# Substitutions in a minibinder against a Rhodococcus phage tail terminator protein

Target, a phage tail terminator protein from Rhodococcus: MITRTRIEDGLADFLKDVGAPIVIGKVTPTPDRVVFLNVYDEQYLRDPDRANPDVWIQLRGRAAGEDPAPANDLMDNIFRLLDNKSRYRIGDIRVARSIRVVTTSTEEDSGGRNERADSYKFHLNPS

Starting binder, 65 residues: KKHLTKKERRKYRRQYRKLDKEMDELHNILFELRDKGIKSLKIVNKVFDRGLEVADKMQEIAAKL

Predicted starting complex, target first:
């Protein structure tokens, strides 16, 4: 059974080597270098019998300093792992395809760090 | 399995449908922003933040049904 927790845990593990901690949940004041991971839409809640549900995931990455490049490099590393990828697994969940659907400019946040938010659609094949 | 009255179940289904419609509207807003080339972090995150709230509420209701 697909659950938010299985998706979150599987994706956090998949991204563990991108060069920053992956934190599931709401944005926190620390650390300065981090990626926040949130599931924000889950087709399997609407239609649990759907064979190939879509899931939408937000990733907010930030890094210290006035230079936006470290945050961009972090989020680009994630992009290279997730964008337009087919037939792979996050944990034990089979992903038919993943693709970035939204990206933002990299901008200073309220704490003086640079942040970019990217969102991805995951088309799952959970058998 | 917990028992819900027919009235309680109808109330939760109505709430869920309302949230589901709001989620669809939020997706439309995100895609409109993207199509117009609006990449503002603040604007896009505001929509994401509401989407996370809606998603959490939908999950809470689904657990009761």
């Amino acid at each position: 059974m697909i659950t938010r927790t299985r998706i979150e845990d599987g994706l956090a593990d998949f991204l563990k080597d991108v060069g920053a901690p992956i934190v599931i949940g709401k944005v926190t004041p620390t650390p300065d270098r981090v990626v926040f991971l949130n599931v924000y839409d889950e087709q399997y809640l609407r239609d649990p019998d759907r064979a190939n549900p879509d899931v939408w995931i937000q990733l907010r990455g930030r890094a210290a300093g006035e230079d936006p490049a470290p945050a961009n490099d972090l989020m680009d590393n994630i992009f290279r792992l997730l964008d337009n990828k087919s037939r792979y697994r996050i944990g034990d969940i089979r992903v038919a395809r993943s693709i970035r659907v939204v990206t933002t400019s990299t901008e200073e946040d309220s704490g003086g760090r640079n942040e970019r938010a990217d969102s991805y659609k995951f088309h799952l094949n959970p058998s | 399995k917990k028992h819900l009255t027919k009235k309680e179940r109808r109330k939760y289904r109505r709430q869920y449908r309302k949230l589901d419609k709001e989620m669809d509207e939020l997706h439309n807003i995100l895609f409109e922003l993207r199509d117009k080339g609006i990449k503002s972090l603040k604007i896009v995150n505001k929509v994401f933040d509401r989407g996370l709230e809606v998603a959490d509420k939908m999950q809470e209701i689904a657990a009761k049904l």

The site was largely a surface of target strands, including N38 to E42, W56, Q58, R60 and V102, together with helical R4, L45 and R46 and loop residues T104 and S105. The binder met it with two helices and their connecting loop. All structures and binding effects described here were computed, not measured.

Each round tested substitutions in the parent, the best design up to that point. Substitutions always refer to the binder.

## Round 1: R34D, N45V and L52I

With R34D, N45V and L52I, the modelled interface deteriorated. Binder R34 had hydrogen-bonded to the backbone of target V101, which the short aspartate no longer reached. V45 exchanged a hydrogen bond to target E115 for contact with R60, while I52 kept leucine's partners, N38 and Y40. The lost hydrogen bonds were a plausible cost, and the parent was retained.

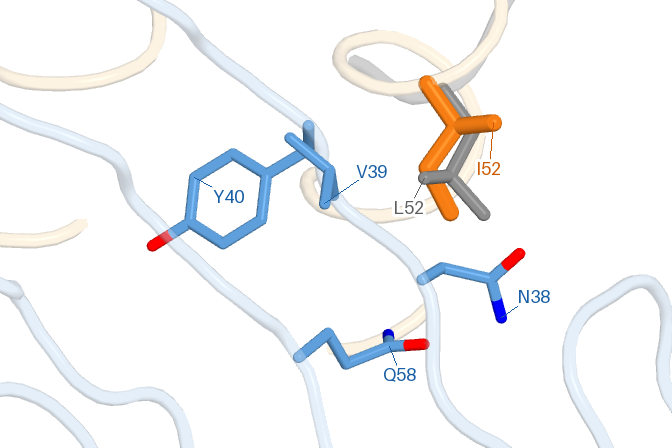
L52I beside target N38, Y40 and Q58, with the old side chain gray, the new one orange and target residues blue. Each close-up shows one of several predicted models, with close polar atoms joined by dashes; the text counts only contacts that most of the models share.

## Round 2: F31Y and A55Y

F31Y and A55Y together raised computed binding. In the first helix, F31 had only grazed target V101, whereas the tyrosine hydroxyl hydrogen-bonded to W56. In the second, A55 had touched target Y40 and made a backbone hydrogen bond to R4; the much larger tyrosine spread across R4, V39 to E42 and L45. Either the new bond or the broader coverage could have explained the gain. Both substitutions entered the parent.

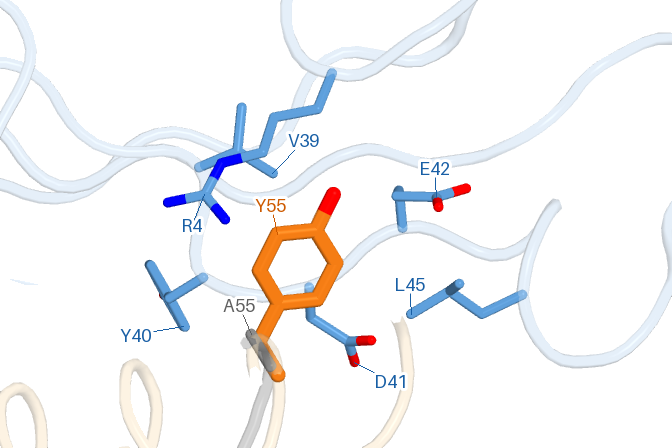
A55Y among target R4, V39, Y40, D41, E42 and L45.

## Round 3: D56N

D56N left predicted binding essentially unchanged. The second-helix salt bridge to target R4 became a hydrogen bond, suggesting that a neutral polar partner served this arginine about as well as a charged one. The parent kept its aspartate.

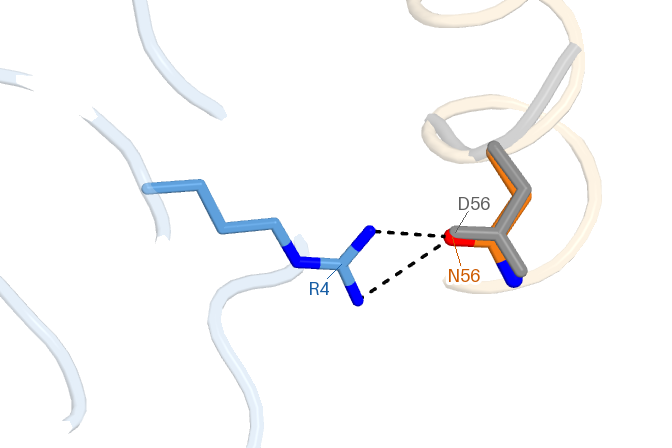
D56N next to target R4.

## Round 4: H27F

The H27F variant was predicted to bind much more weakly. The first-helix histidine had rested against target Y40 and W56 and hydrogen-bonded to D41. Phenylalanine touched W56 and D41 but had no polar group to offer the carboxylate, the likely reason for the loss. Binder F48 also drew away from target V102 and A117. Histidine stayed.

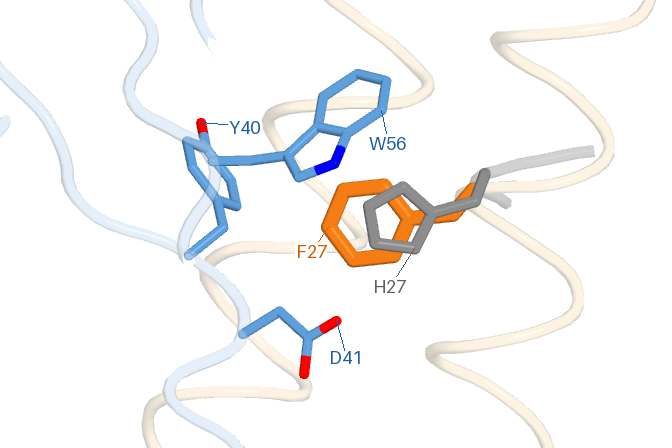
H27F with target Y40, D41 and W56.

## Round 5: F48Y and L52A

Combining F48Y with L52A lowered computed binding. In the second helix, F48 had covered target Q58, V102, A117 and S119. Tyrosine reached Y40 and hydrogen-bonded to S119 but lost A117. One turn along, alanine gave up leucine's contact with target N38 and only brushed Y40. Reduced nonpolar coverage may have outweighed the new bond, and neither substitution was kept.

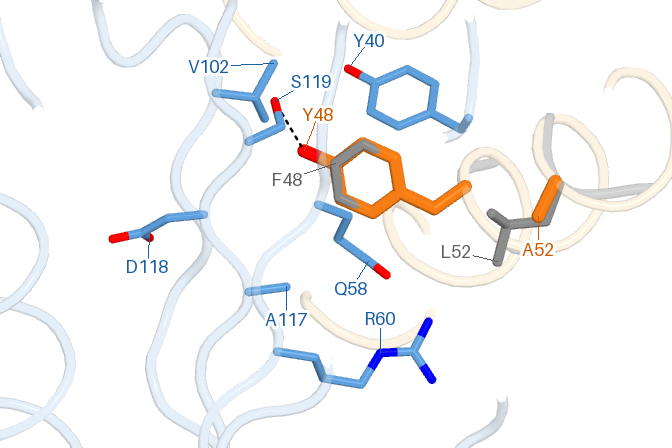
F48Y and L52A facing target Y40, Q58, V102, A117 and S119.

## Round 6: L30H and K39S

L30H with K39S ranked far lower than the parent. H30 settled against target V102, which leucine had scarcely reached, and loop residue S39 preserved the backbone pairing with target S105. Elsewhere, binder Y31, R34 and N45 lost their hydrogen bonds to target W56, V101 and E115, although N45 found Q58. The damage may therefore have been indirect. The pair was discarded.

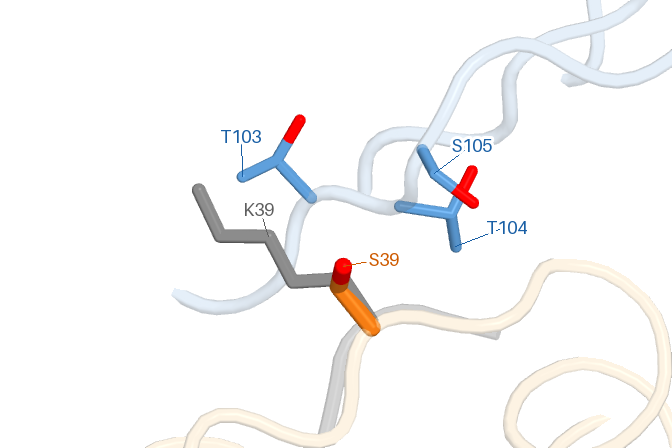
K39S alongside target T103, T104 and S105.

## Round 7: K39E and L41F

After K39E and L41F, the modelled interface was neither better nor worse. The backbone pairing of position 39 with target S105 survived the charge reversal. F41, early in the second helix, kept leucine's contacts with target T104, E107, E115 and R116 and added R60 and A117. However, binder D49 lost its salt bridge to target R60, so gains and losses may have cancelled. The parent stood.

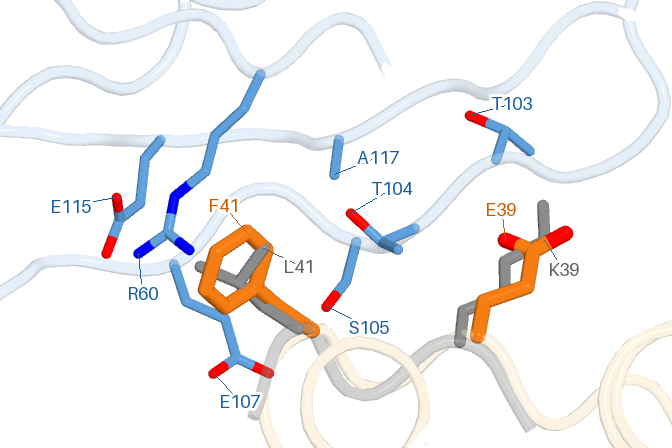
K39E and L41F near target R60, T104, S105, E107, E115 and A117.

## Round 8: N45E and Y55F

Computed binding went down with N45E and Y55F. Binder N45 had hydrogen-bonded to both R60 and E115 of the target; glutamate formed a salt bridge with R60 alone. F55 touched the same residues as tyrosine. An acid close to E115, or the removal of a hydroxyl from a partly acidic patch, might have been responsible. Neither was carried forward.

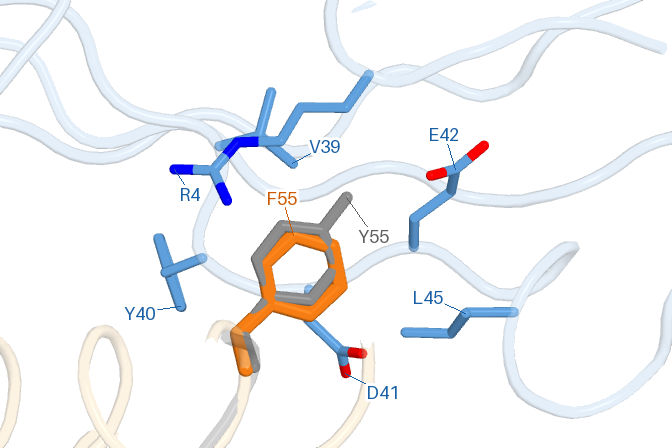
Y55F against target R4, V39 to E42 and L45.

## Round 9: D20S, F48S and D49Q

The combination of D20S, F48S and D49Q ranked lower. Two salt bridges disappeared, from binder D20 to target R46 and from D49 to R60, although S20 remained against R46. S48 hydrogen-bonded to target Q58 but was too small to cover V102, A117 and S119. Any of these losses could have contributed, and the parent was unchanged.

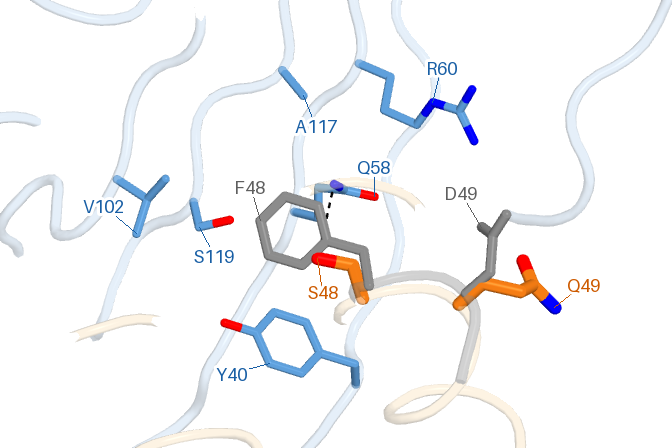
F48S and D49Q opposite target Q58, R60, V102, A117 and S119.

## Round 10: M23Y and D49W

With M23Y and D49W, the modelled interface deteriorated sharply. First-helix M23 had touched target D41; tyrosine added Y40, R46 and a hydrogen bond to the D41 backbone. Yet binder H27 lost its own bond to D41, perhaps displaced by the neighbouring ring. W49 gave up the R60 salt bridge and merely skimmed target K26. Both were set aside.

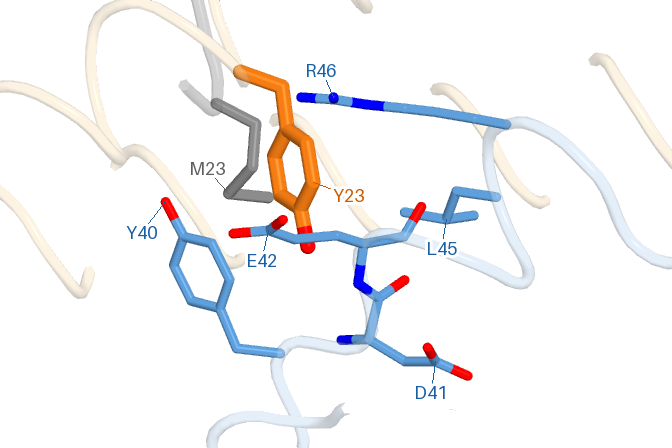
M23Y beside target Y40, D41 and R46.

## Round 11: F48K

F48K alone caused a large fall in computed binding. Lysine touched target Y40 and Q58 and hydrogen-bonded to S119, but left V102 and A117. A flexible, charged chain was probably a poor replacement for a ring over these nonpolar residues, especially near positively charged R60. Phenylalanine remained.

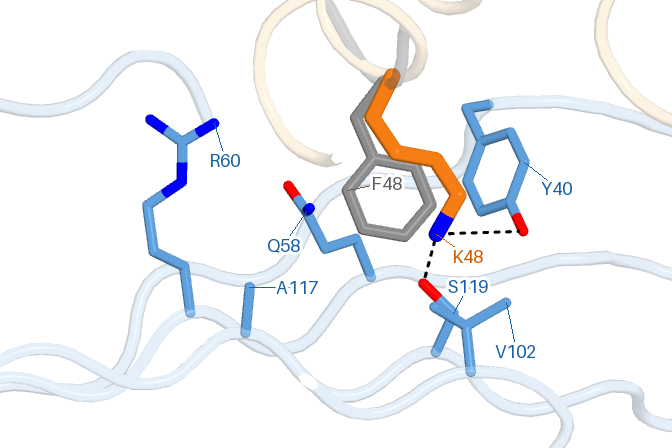
F48K among target Y40, Q58, R60, V102, A117 and S119.

## Round 12: Y16V

Y16V made no appreciable difference to predicted binding. The first-helix tyrosine had leaned on target L45 and hydrogen-bonded to its backbone, whereas valine made no lasting contact. Those interactions apparently gave little net benefit. The substitution was not adopted.

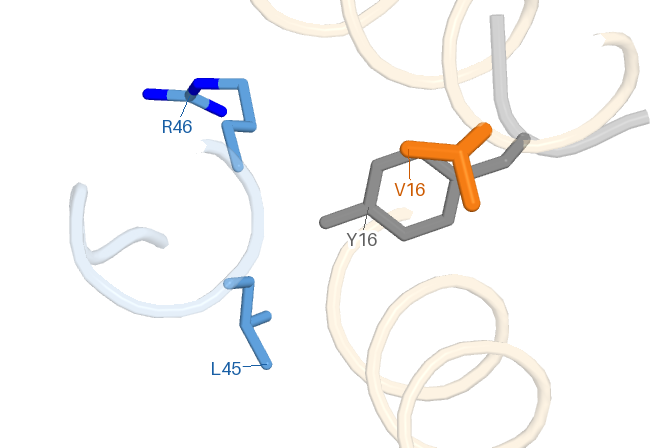
Y16V near target L45 and R46.

## Round 13: F48P and D49F

A design carrying F48P and D49F was predicted to bind far more weakly. Proline touched only target Y40 and Q58, abandoning V102, A117 and S119; lacking a backbone NH, it may also have strained the second helix. F49 lost the salt bridge to target R60 and found no replacement. The parent was retained.

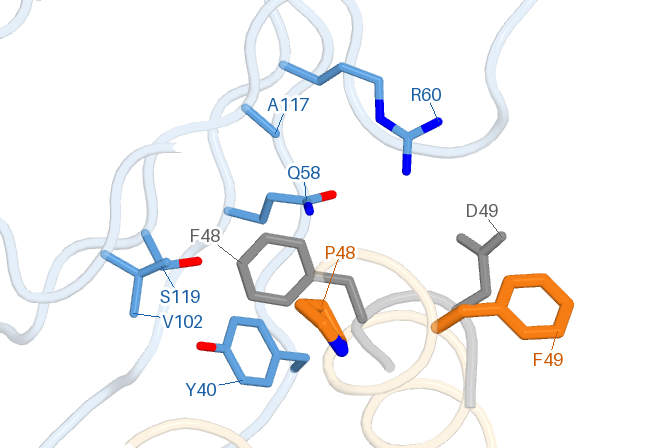
F48P and D49F facing target Y40, Q58, R60, V102 and A117.

## Round 14: Y16F

Y16F improved the modelled interface. Without the hydroxyl, the hydrogen bond to target L45 vanished, but the ring now lay against both L45 and R46. Since valine had been neutral, the benefit seemed to come from a ring able to cover both residues. This design became the parent.

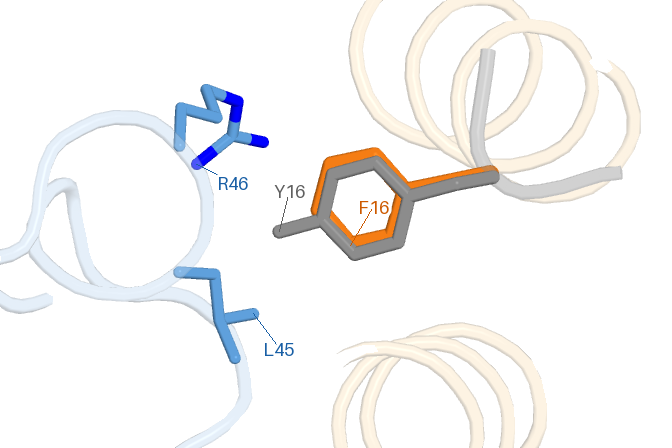
Y16F with target L45 and R46.

## Round 15: L41F, G51A and Q59R

With L41F, G51A and Q59R, the binder was predicted to bind more tightly. F41 again extended to target R60 and A117, again at the expense of the D49 salt bridge. Alanine, which suits helices better than glycine, put a methyl group against target Y40. R59 stayed in contact with target R4 and L45 but replaced a hydrogen bond to R4 with a close approach of like charges.

L41F had brought no gain alongside K39E, and none of the three could be credited individually. All passed into the parent.

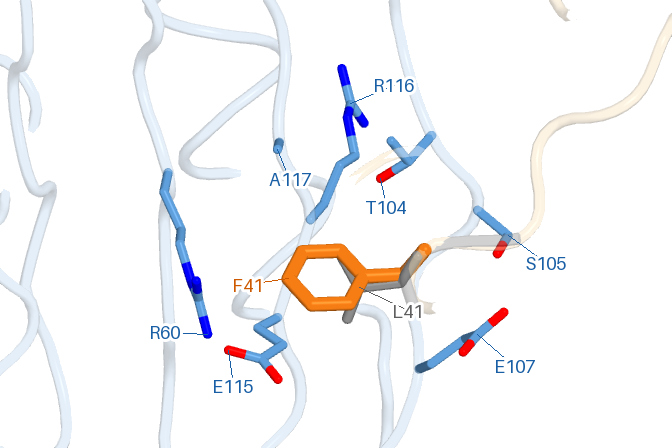
L41F among target R60, T104, E107, E115, R116 and A117.

## Round 16: D20A, H27F and K39D

D20A, H27F and K39D together ranked lower. A20 lost the salt bridge to target R46, although binder D24 formed one instead. F27 again lacked the hydrogen bond to target D41, and binder Y31 lost its bond to W56. D39 maintained the backbone pairing with target S105. The result was consistent with the earlier cost of H27F, and the parent was kept.

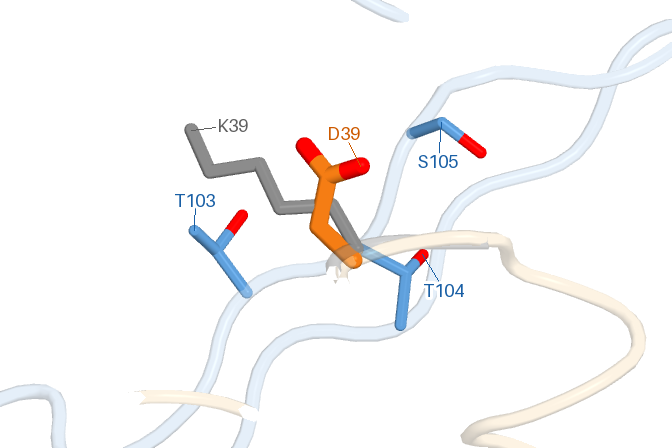
K39D alongside target T103, T104 and S105.

## The final design

The best design came from round 15 and carried Y16F, F31Y, L41F, G51A, A55Y and Q59R. It ranked far higher than the starting binder, and its interface was predicted with confidence.

Final binder: KKHLTKKERRKYRRQFRKLDKEMDELHNILYELRDKGIKSFKIVNKVFDRALEVYDKMREIAAKL

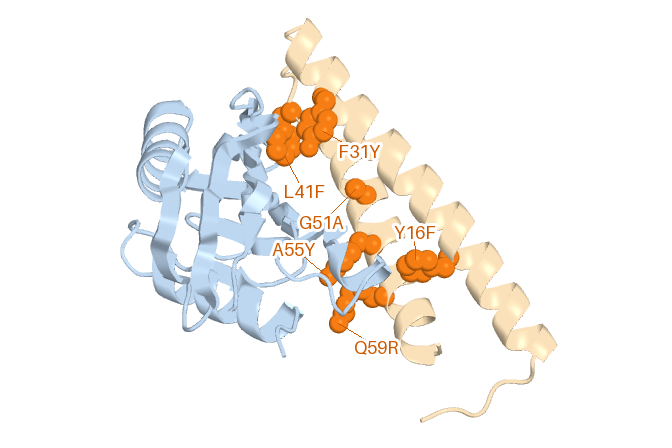
The final complex, with the target pale blue, the binder pale orange and side chains that differ from the start as orange spheres.

## What the target wants from a binder

The predictions favored phenylalanine at binder position 48, over target Y40, Q58, V102 and A117, and histidine at 27, hydrogen-bonded to target D41. Single substitutions at each were very costly. They also favored phenylalanine at 16, against target L45 and R46.

Other preferences rested on combined substitutions: tyrosine at 31 to bond with target W56, tyrosine at 55 across R4 and V39 to E42, and phenylalanine at 41 with alanine at 51 and arginine at 59. The best model also retained binder D20 against target R46, R34 at the V101 backbone and L52 against N38 and Y40. Position 39 paired with target S105 through its backbone with every side chain tried, and position 56 tolerated a neutral amide.

The predictions argued against a charged side chain at 48 or a purely nonpolar ring at 27 and, less directly, against serine or proline at 48 and bulky replacements at 23 and 49. New contacts did not ensure better computed binding when established hydrogen bonds or nonpolar coverage were lost.